Nanobody design against the NYN domain-containing protein of Gordonia phosphorivorans

A proline set in a helix was the most distinctive residue of the site on this target, the NYN domain-containing protein from Gordonia phosphorivorans. Around it lay a helical surface made mostly of leucines and alanines. The binder was a nanobody, mutated in successive rounds, each starting from the best design so far. All structures and effects here came from comparing computed models, and none was measured.

Target sequence: MNATISIPSYRDVCAQRRLVLVDIENAARGATTSPDHVQTLRAEISHTLHLGAWDQIIVGCSHYSLLSAKLGWPTARFVVRSGPDGADLALLAELAQIDTSRFAELALVSGDHLFAPAVAAAGIPTTVLSHRTSLSRELRLAANRIRLLSTNHPAAA

Starting nanobody sequence: QVQLQESGGGLVQAGGSLRLSCAASRSISDFIFLNWYRQPPGMQRELVATIFGETNIFYADSVKGRFTISRDRARNTVYLQMNSLKPEDTGVYYCNAISVSRYSPSSYLYWGQGTQVTVSS

Predicted structure:
Amino acid sequence: MNATISIPSYRDVCAQRRLVLVDIENAARGATTSPDHVQTLRAEISHTLHLGAWDQIIVGCSHYSLLSAKLGWPTARFVVRSGPDGADLALLAELAQIDTSRFAELALVSGDHLFAPAVAAAGIPTTVLSHRTSLSRELRLAANRIRLLSTNHPAAA
Amino acid sequence: QVQLQESGGGLVQAGGSLRLSCAASRSISDFIFLNWYRQPPGMQRELVATIFGETNIFYADSVKGRFTISRDRARNTVYLQMNSLKPEDTGVYYCNAISVSRYSPSSYLYWGQGTQVTVSS
């Protein structure tokens, strides 16, 4: 019993994985049928959250948006559900199966109040990225940090 | 379709206890969230407690250590045990559930009608 015991530093612990949940249709403010639109949203989300190799990214969408979303964000894992709030429910069902204690942080791209109990119950620091006008009071109160989608993807841009 | 019915509210003196029940008309095993909200007089509704998935439980800071959320799958009922009640706990308490049931894919969010809790000093 003489090996040097390597104790993780605070920086080593903070370099652990982040779980990233993206409701791509919430970010798009509707269904997306264009891979270019998804690529633009991906770029803004990636820049704002500083996405990197330690991020485990799950994108939720309807069956109508799936092809465009896969073409625009091919490296993400997808969960798919159509119908009212379908993407929200698919992401929530996935999150319910994940042991969040294995992640250093949760990031959520949505303003929908349906996520507020999940964010409150996650037990890890949580960042919410949303359009200002779509951010529910309940979700704002549940999150540790709020970031805003500030780039409008208008035809004028 | 799912119906949620709260019961167990009433008038209680400060320091007292109440147990709220929320009976579901179908199995609660299909719910990914089971929540209690409250709406204090003249205020916005706020989250009080939640069960998420199998093991995640949340309590608002204002109720931690005093309230306990639980469920009984055999009775399809969610409970909120409220101890050491304070006047600021007064409000209408609502049960809320989210389901991903394949039997009702267009109906996923359910609210009870609420039960009044009044805590006097």

Numbering runs sequentially along each chain and follows no antibody scheme. In the starting model the target's proline, P117, lay against binder residues F33 and N35 of CDR1, L47 of the framework and T50 of CDR2. The binder's I32, F52 and V100 covered the target's helical stretch from L89 to A96, while framework residue Q44 and the backbone of R45 hydrogen-bonded to target R137.

Round 1 combined G53→I and F58→P in CDR2. G53 had only grazed target A96, while F58 had rested on target A120 and A121. I'd call the pair a heavy loser for predicted binding, and it was dropped. The model could no longer place the nanobody with confidence. Proline removes the aromatic ring and a backbone hydrogen-bond donor, which made it a plausible culprit, although the two mutations were not separated.

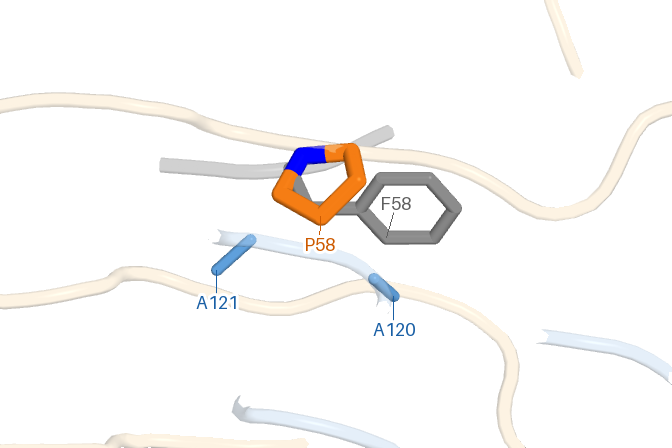
F58→P beside target A120 and A121, with the old side chain in gray, the new one in orange and target residues in blue. In every panel, a dashed line is a polar contact in that particular model; the text counts only contacts that most of the models share.

Round 2 paired T50→S in CDR2 with S106→P in CDR3. T50 had sat against target P117, and S106 had made no lasting contact. Per the model, the pair probably impaired recognition of the target severely, and it was discarded. No reliable binding arrangement emerged. Serine lacks the threonine methyl group that may have fitted against P117, but a proline stiffening CDR3 could also have been responsible.

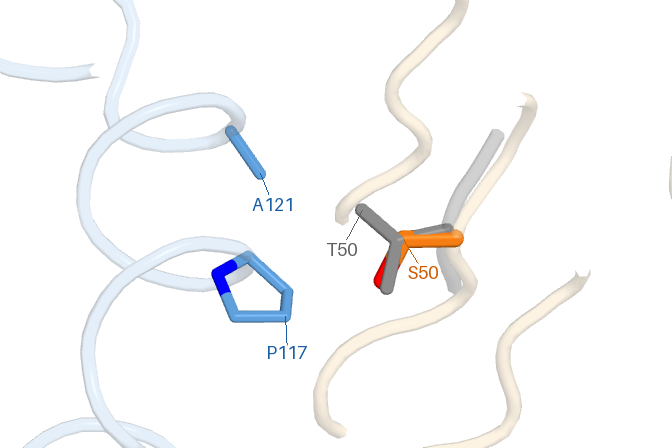
T50→S with target P117 and A121.

Round 3 made N56→T in CDR2, where the asparagine had brushed target A121. The binder bearing it underperformed the best design so far in the prediction and was set aside. Its position on the target became uncertain, which so light a contact did not explain. A β-branched residue may have suited the local backbone less well.

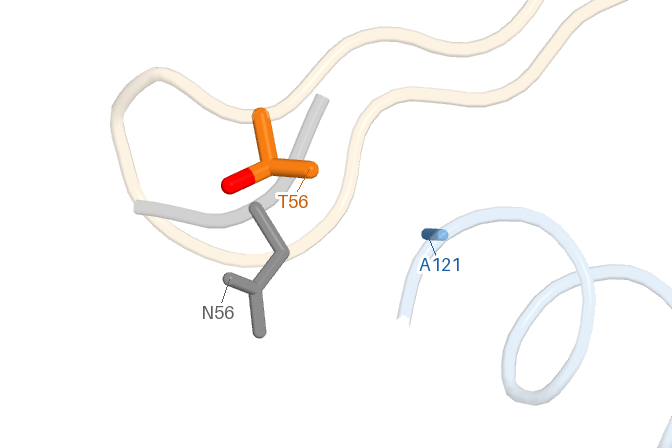
N56→T next to target A121.

Round 4 tried S101→A in CDR3, at a serine that had just reached target R81. I'd call it neutral for predicted binding, and the serine stayed. Alanine made the same faint contact, suggesting that the hydroxyl contributed little in this design.

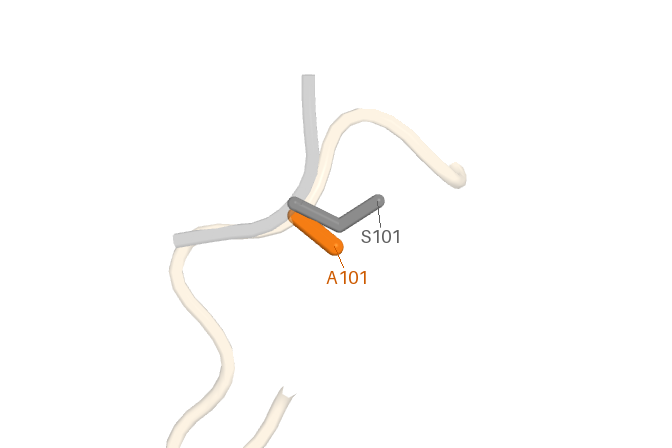
S101→A, with no target residue near enough to draw.

Round 5 introduced Y108→K in CDR3. The tyrosine had lain against target P84, D85, L89 and L114 and hydrogen-bonded to D85. Per the model, the mutation probably impaired recognition of the target, and it was not kept. The complex was too uncertain for new contacts to be read. Lysine could in principle pair with D85, but it may have brought a charge uncomfortably close to the leucines.

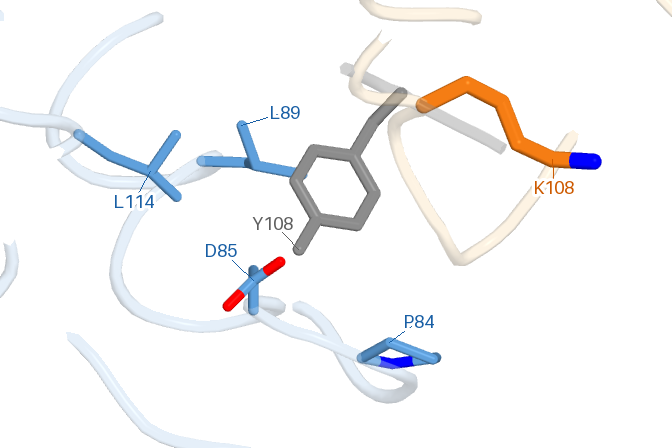
Y108→K among target P84, D85, L89 and L114.

Round 6 combined F58→W in CDR2 with L109→E in CDR3. F58 had covered target A120 and A121, and L109 had leaned on target L114. The binder bearing both was predicted to outperform the best design so far, and both were carried forward. W58 stayed on the alanines and added a hydrogen bond to the backbone of A120. E109 kept the contact with L114 and also lay against target H113, hydrogen-bonding to it. Each thus seemed to preserve a nonpolar contact while adding a polar one, though neither could be credited alone.

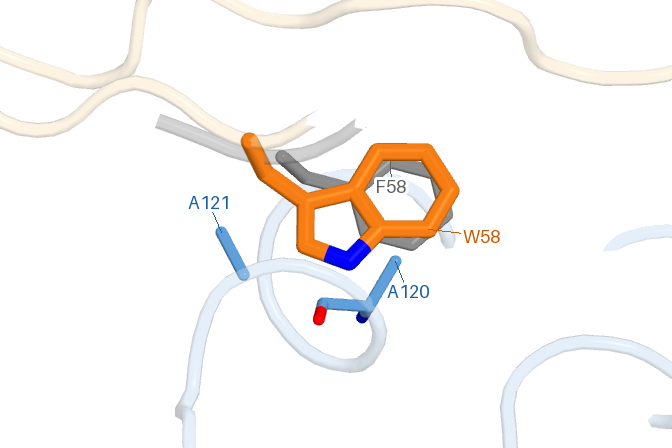
F58→W with target A120 and A121.

Round 7 made T50→F, at the CDR2 threonine resting on target P117. I'd call it a loser for predicted binding by a wide margin, and threonine was retained. The model found no convincing placement for the variant. There was probably too little room for a phenyl ring where the nanobody met the proline.

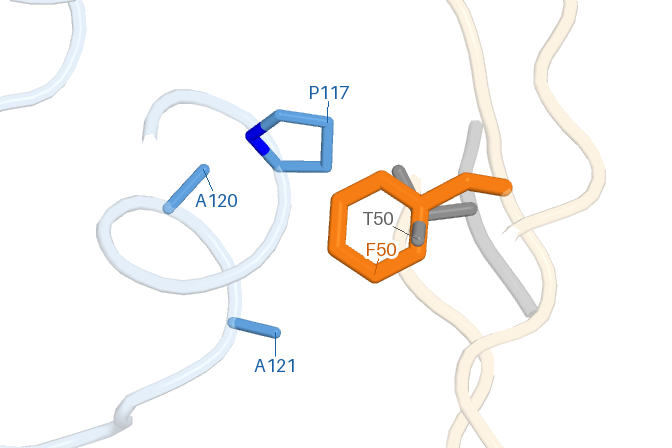
T50→F with target P117, A120 and A121.

Round 8 tried Y108→G, at the CDR3 tyrosine that still touched target P84, D85, L89 and L114 and hydrogen-bonded to D85. Per the model, it probably enhanced recognition of the target greatly, and it was carried forward. Glycine only grazed L89, but contacts shifted elsewhere. Binder I98 settled on target L92 and binder S107 hydrogen-bonded to target R81, while F52 lost its contact with target A118 and V100 its backbone hydrogen bond to R81.

Removing the side chain, or freeing the backbone, may have let CDR3 seat itself better. That reading also fitted the lysine result, since lysine offers neither glycine's small size nor its backbone freedom. A residue with extensive contacts was not necessarily the best one for its position.

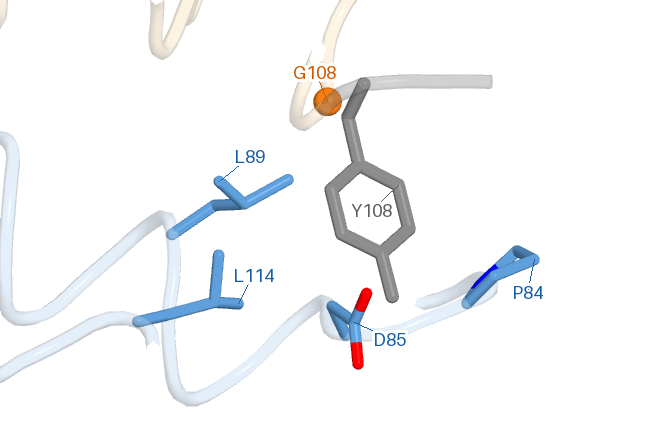
Y108→G with target P84, D85, L89 and L114.

Round 9 paired S101→G and S104→E in CDR3. S101 had lightly touched target R81, and S104 had no regular partner. The binder bearing them was predicted to perform like the best design so far, and neither was kept. The G101 backbone hydrogen-bonded to R81, and E104 just reached the same arginine. These additions may have been too exposed to water to count for much.

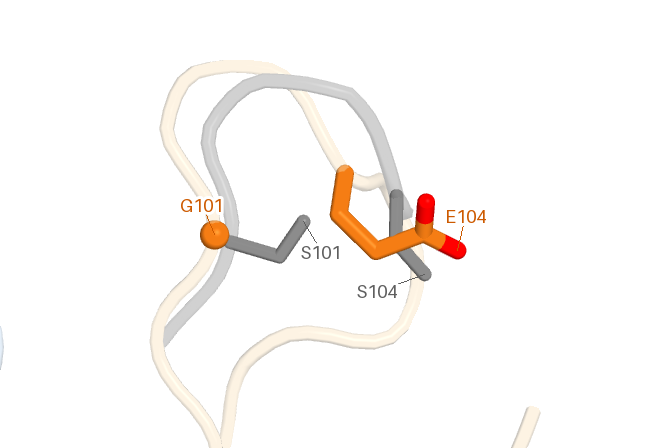
S101→G and S104→E, with no target residue close enough to appear.

Round 10 made Y103→D, at a CDR3 tyrosine without persistent target contact. I'd call it neutral for modelled binding, and it was not adopted. Aspartate found no steady partner either, which probably explained why so large a change in chemistry was tolerated.

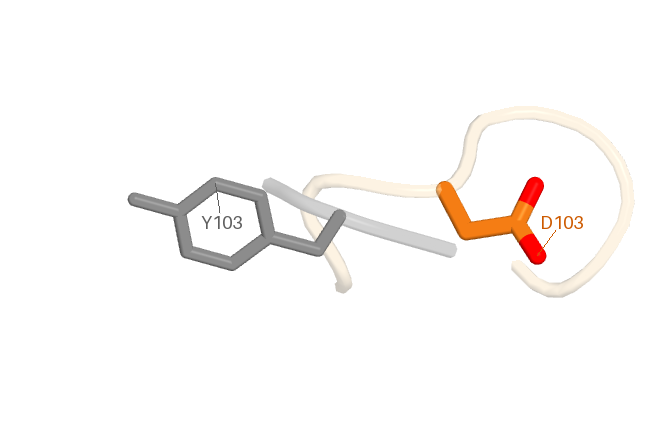
Y103→D, with no target residue within drawing distance.

Round 11 introduced S107→D in CDR3, where the serine had hydrogen-bonded to target R81. Per the model, it probably left recognition of the target intact, and serine remained. Aspartate lay against R81 and formed a salt bridge with it. One polar interaction had replaced another, and the cost of drawing charged groups out of water may have cancelled any gain.

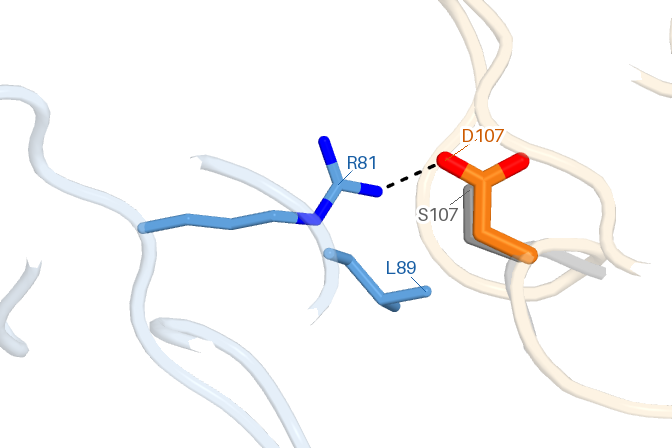
S107→D with target R81 and L89.

Round 12 returned to S101→A, now in the design carrying W58, G108 and E109, with the serine again only brushing target R81. The binder bearing it underperformed the best design so far in the prediction and was dropped. The A101 backbone hydrogen-bonded to R81, but binder I98 lost its contact with target L92. Since the same mutation had been neutral in round 4, its effect appeared to depend on context. Here it may have disturbed CDR3 packing that the starting design had lacked.

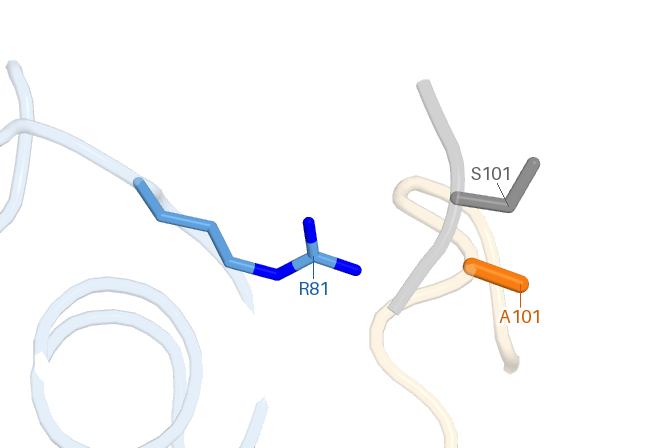
S101→A beside target R81.

Round 13 combined T50→R in CDR2 with V100→F in CDR3. In this design T50 had touched target P117 only lightly, and V100 had sat on target L89 and A93. I'd call the pair a major loser for predicted binding, and it was discarded. No trustworthy complex was obtained. Both mutations put large side chains where small ones had faced target helices, so either could have held the surfaces apart.

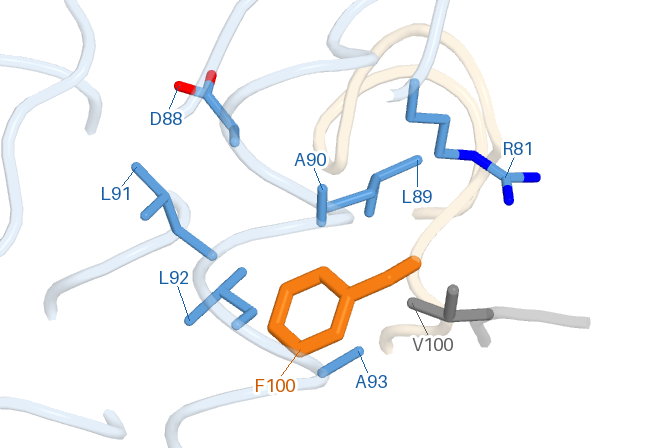
V100→F laid onto the earlier design's pose, with nearby target residues including R81, L89, L92 and A93.

Round 14 paired I32→V in CDR1 with G53→V in CDR2. I32 had contacted target L92, A93 and A96, and G53 had skimmed A96. Per the model, the pair probably left recognition of the target unchanged, and it was not kept. V32 held only A96, V53 also pressed on A96, and binder V100 lost its contact with target L89. Packing gained at position 53 may have offset what was lost elsewhere.

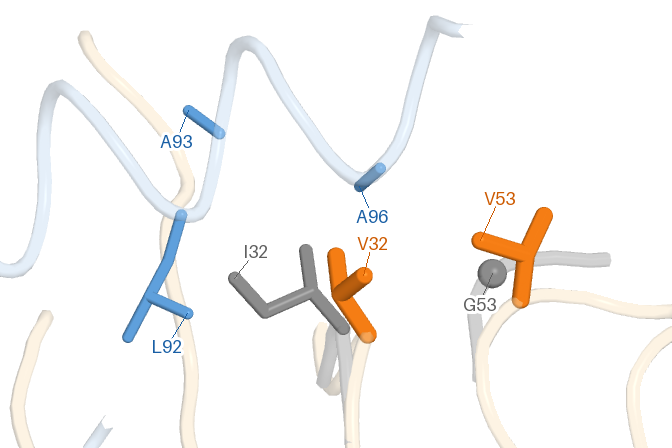
I32→V and G53→V with target L92, A93 and A96.

Round 15 combined F33→S in CDR1 with S106→E in CDR3. F33 had lain against target L92, P117 and A118, while S106 had no stable contact. The binder bearing both was predicted to outperform the best design so far, and both were carried forward. S33 barely reached P117 and E106 still had no steady partner, but binder F52 gained contacts with L92 and A118. Removing one aromatic ring may have let another fit the same patch better, although a contribution from the glutamate could not be excluded.

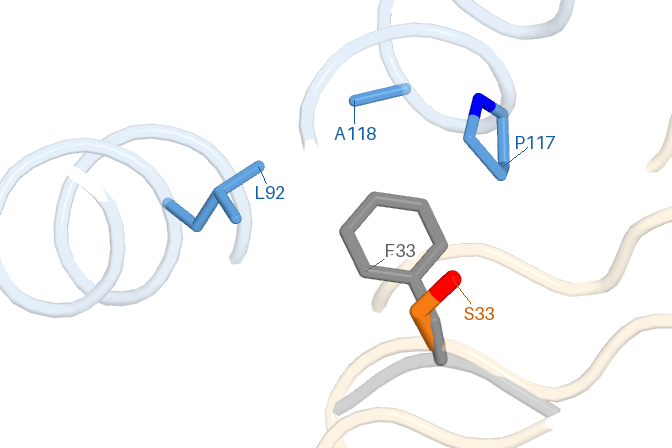
F33→S with target L92, P117 and A118.

Round 16 made T50→K, with the threonine lying against target P117. I'd call it a severe loser for predicted binding, and threonine stayed. The model could not settle on a placement. A long, charged side chain probably fitted poorly into this close, nonpolar spot. Together with the earlier variants, this suggested that the position needed something near threonine's size and shape.

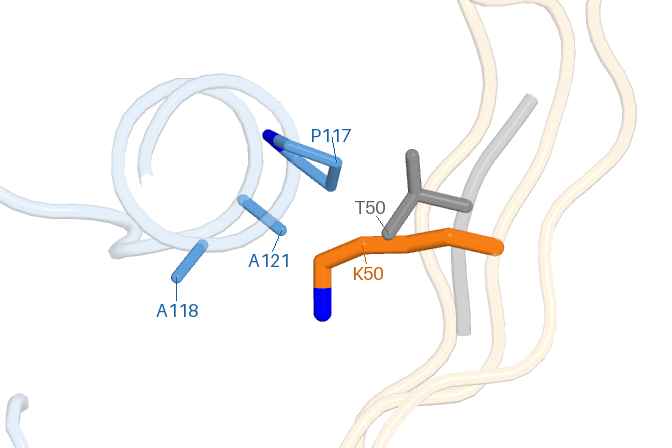
T50→K with target P117, A118 and A121.

Round 17 paired G53→A in CDR2 with I98→T in CDR3. G53 had grazed target A96, and I98 had by then come to rest on target L114. Per the model, the pair probably left recognition of the target intact, and neither was adopted. A53 made firmer contact with A96, while T98 only brushed target L89, L92 and L114. A small gain and a small loss may have balanced, or both may have mattered little.

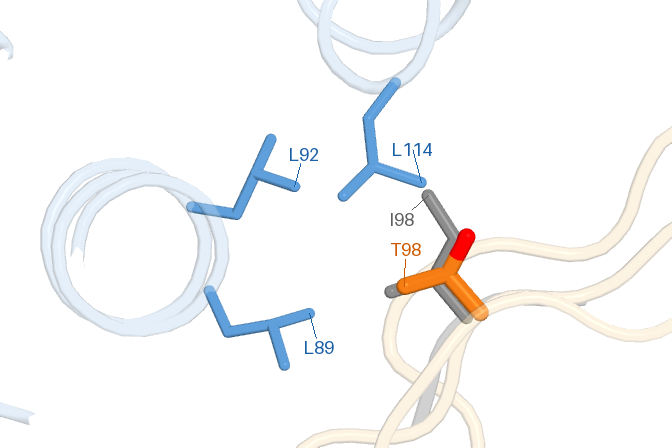
I98→T with target L89, L92 and L114.

Round 18 combined N35→L in CDR1 with F52→L in CDR2. N35 had touched target P117, and F52 had spanned target L92, L95, A96 and A118. The binder bearing them fell far short of the best design so far in the prediction and was dropped. L35 still met P117, but L52 kept only A96 and A118. Binder I32 also lost A96, while binder N56 gained a hydrogen bond to the backbone of target A121. Losing the ring's reach to the target leucines seemed the likelier cause, though the mutations were not tested separately.

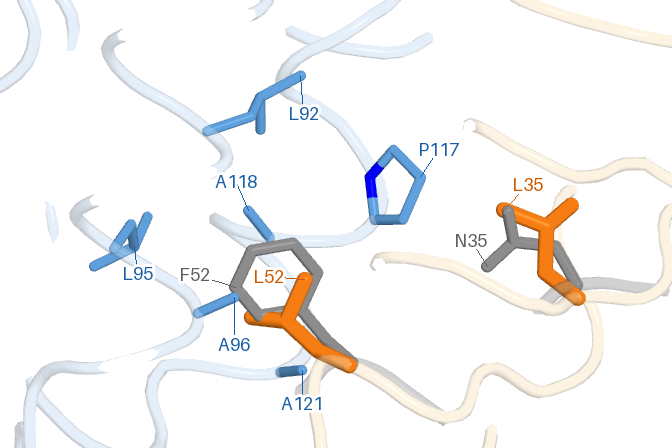
F52→L and N35→L with target L92, L95, A96, P117, A118 and A121.

The best design overall came from round 15. It carried F33→S, F58→W, S106→E, Y108→G and L109→E, and it was predicted to bind far better than the starting nanobody, with a confidently modelled interface.

Final sequence: QVQLQESGGGLVQAGGSLRLSCAASRSISDFISLNWYRQPPGMQRELVATIFGETNIWYADSVKGRFTISRDRARNTVYLQMNSLKPEDTGVYYCNAISVSRYSPESGEYWGQGTQVTVSS

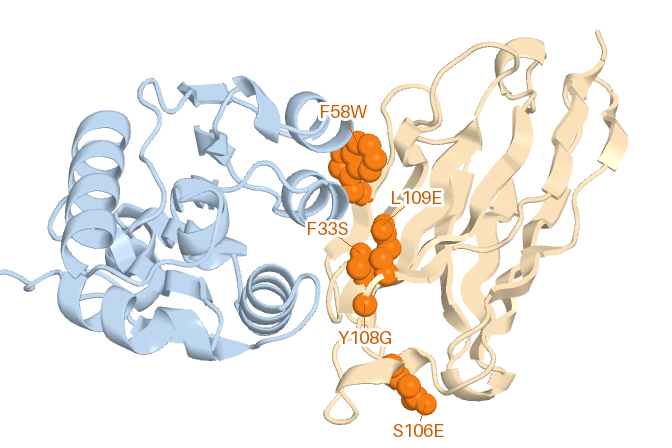
The whole final complex, with the target in pale blue, the binder in pale orange and the side chains that differ from the start as orange spheres.

The predictions favored a binder that fitted closely against the target's leucine- and alanine-rich helices. Binder N35, L47 and a compact threonine at 50 met target P117. An aromatic ring at binder position 52 spanned target L92, L95, A96 and A118, supported by aliphatic side chains at 32, 98 and 100, while tryptophan at 58 covered target A120 and A121. Polar contacts completed the interface, with binder E109 bonding to target H113, S107 and the S101 backbone to target R81, and Q44 and the R45 backbone to target R137. The predictions also favored less bulk in places, with glycine at 108 and, in a change made alongside S106→E, serine at 33.

They argued most clearly against large or positively charged residues at binder position 50, and also against lysine at 108, threonine at 56 and, once CDR3 had been remodelled, alanine at 101. Proline at 58 or 106, serine at 50, isoleucine at 53, phenylalanine at 100 and leucine at 35 or 52 appeared only in pairs that fared badly, so each remained suspect without being individually to blame. Acidic residues at 103, 104 and 107 brought no predicted gain, even where a salt bridge formed.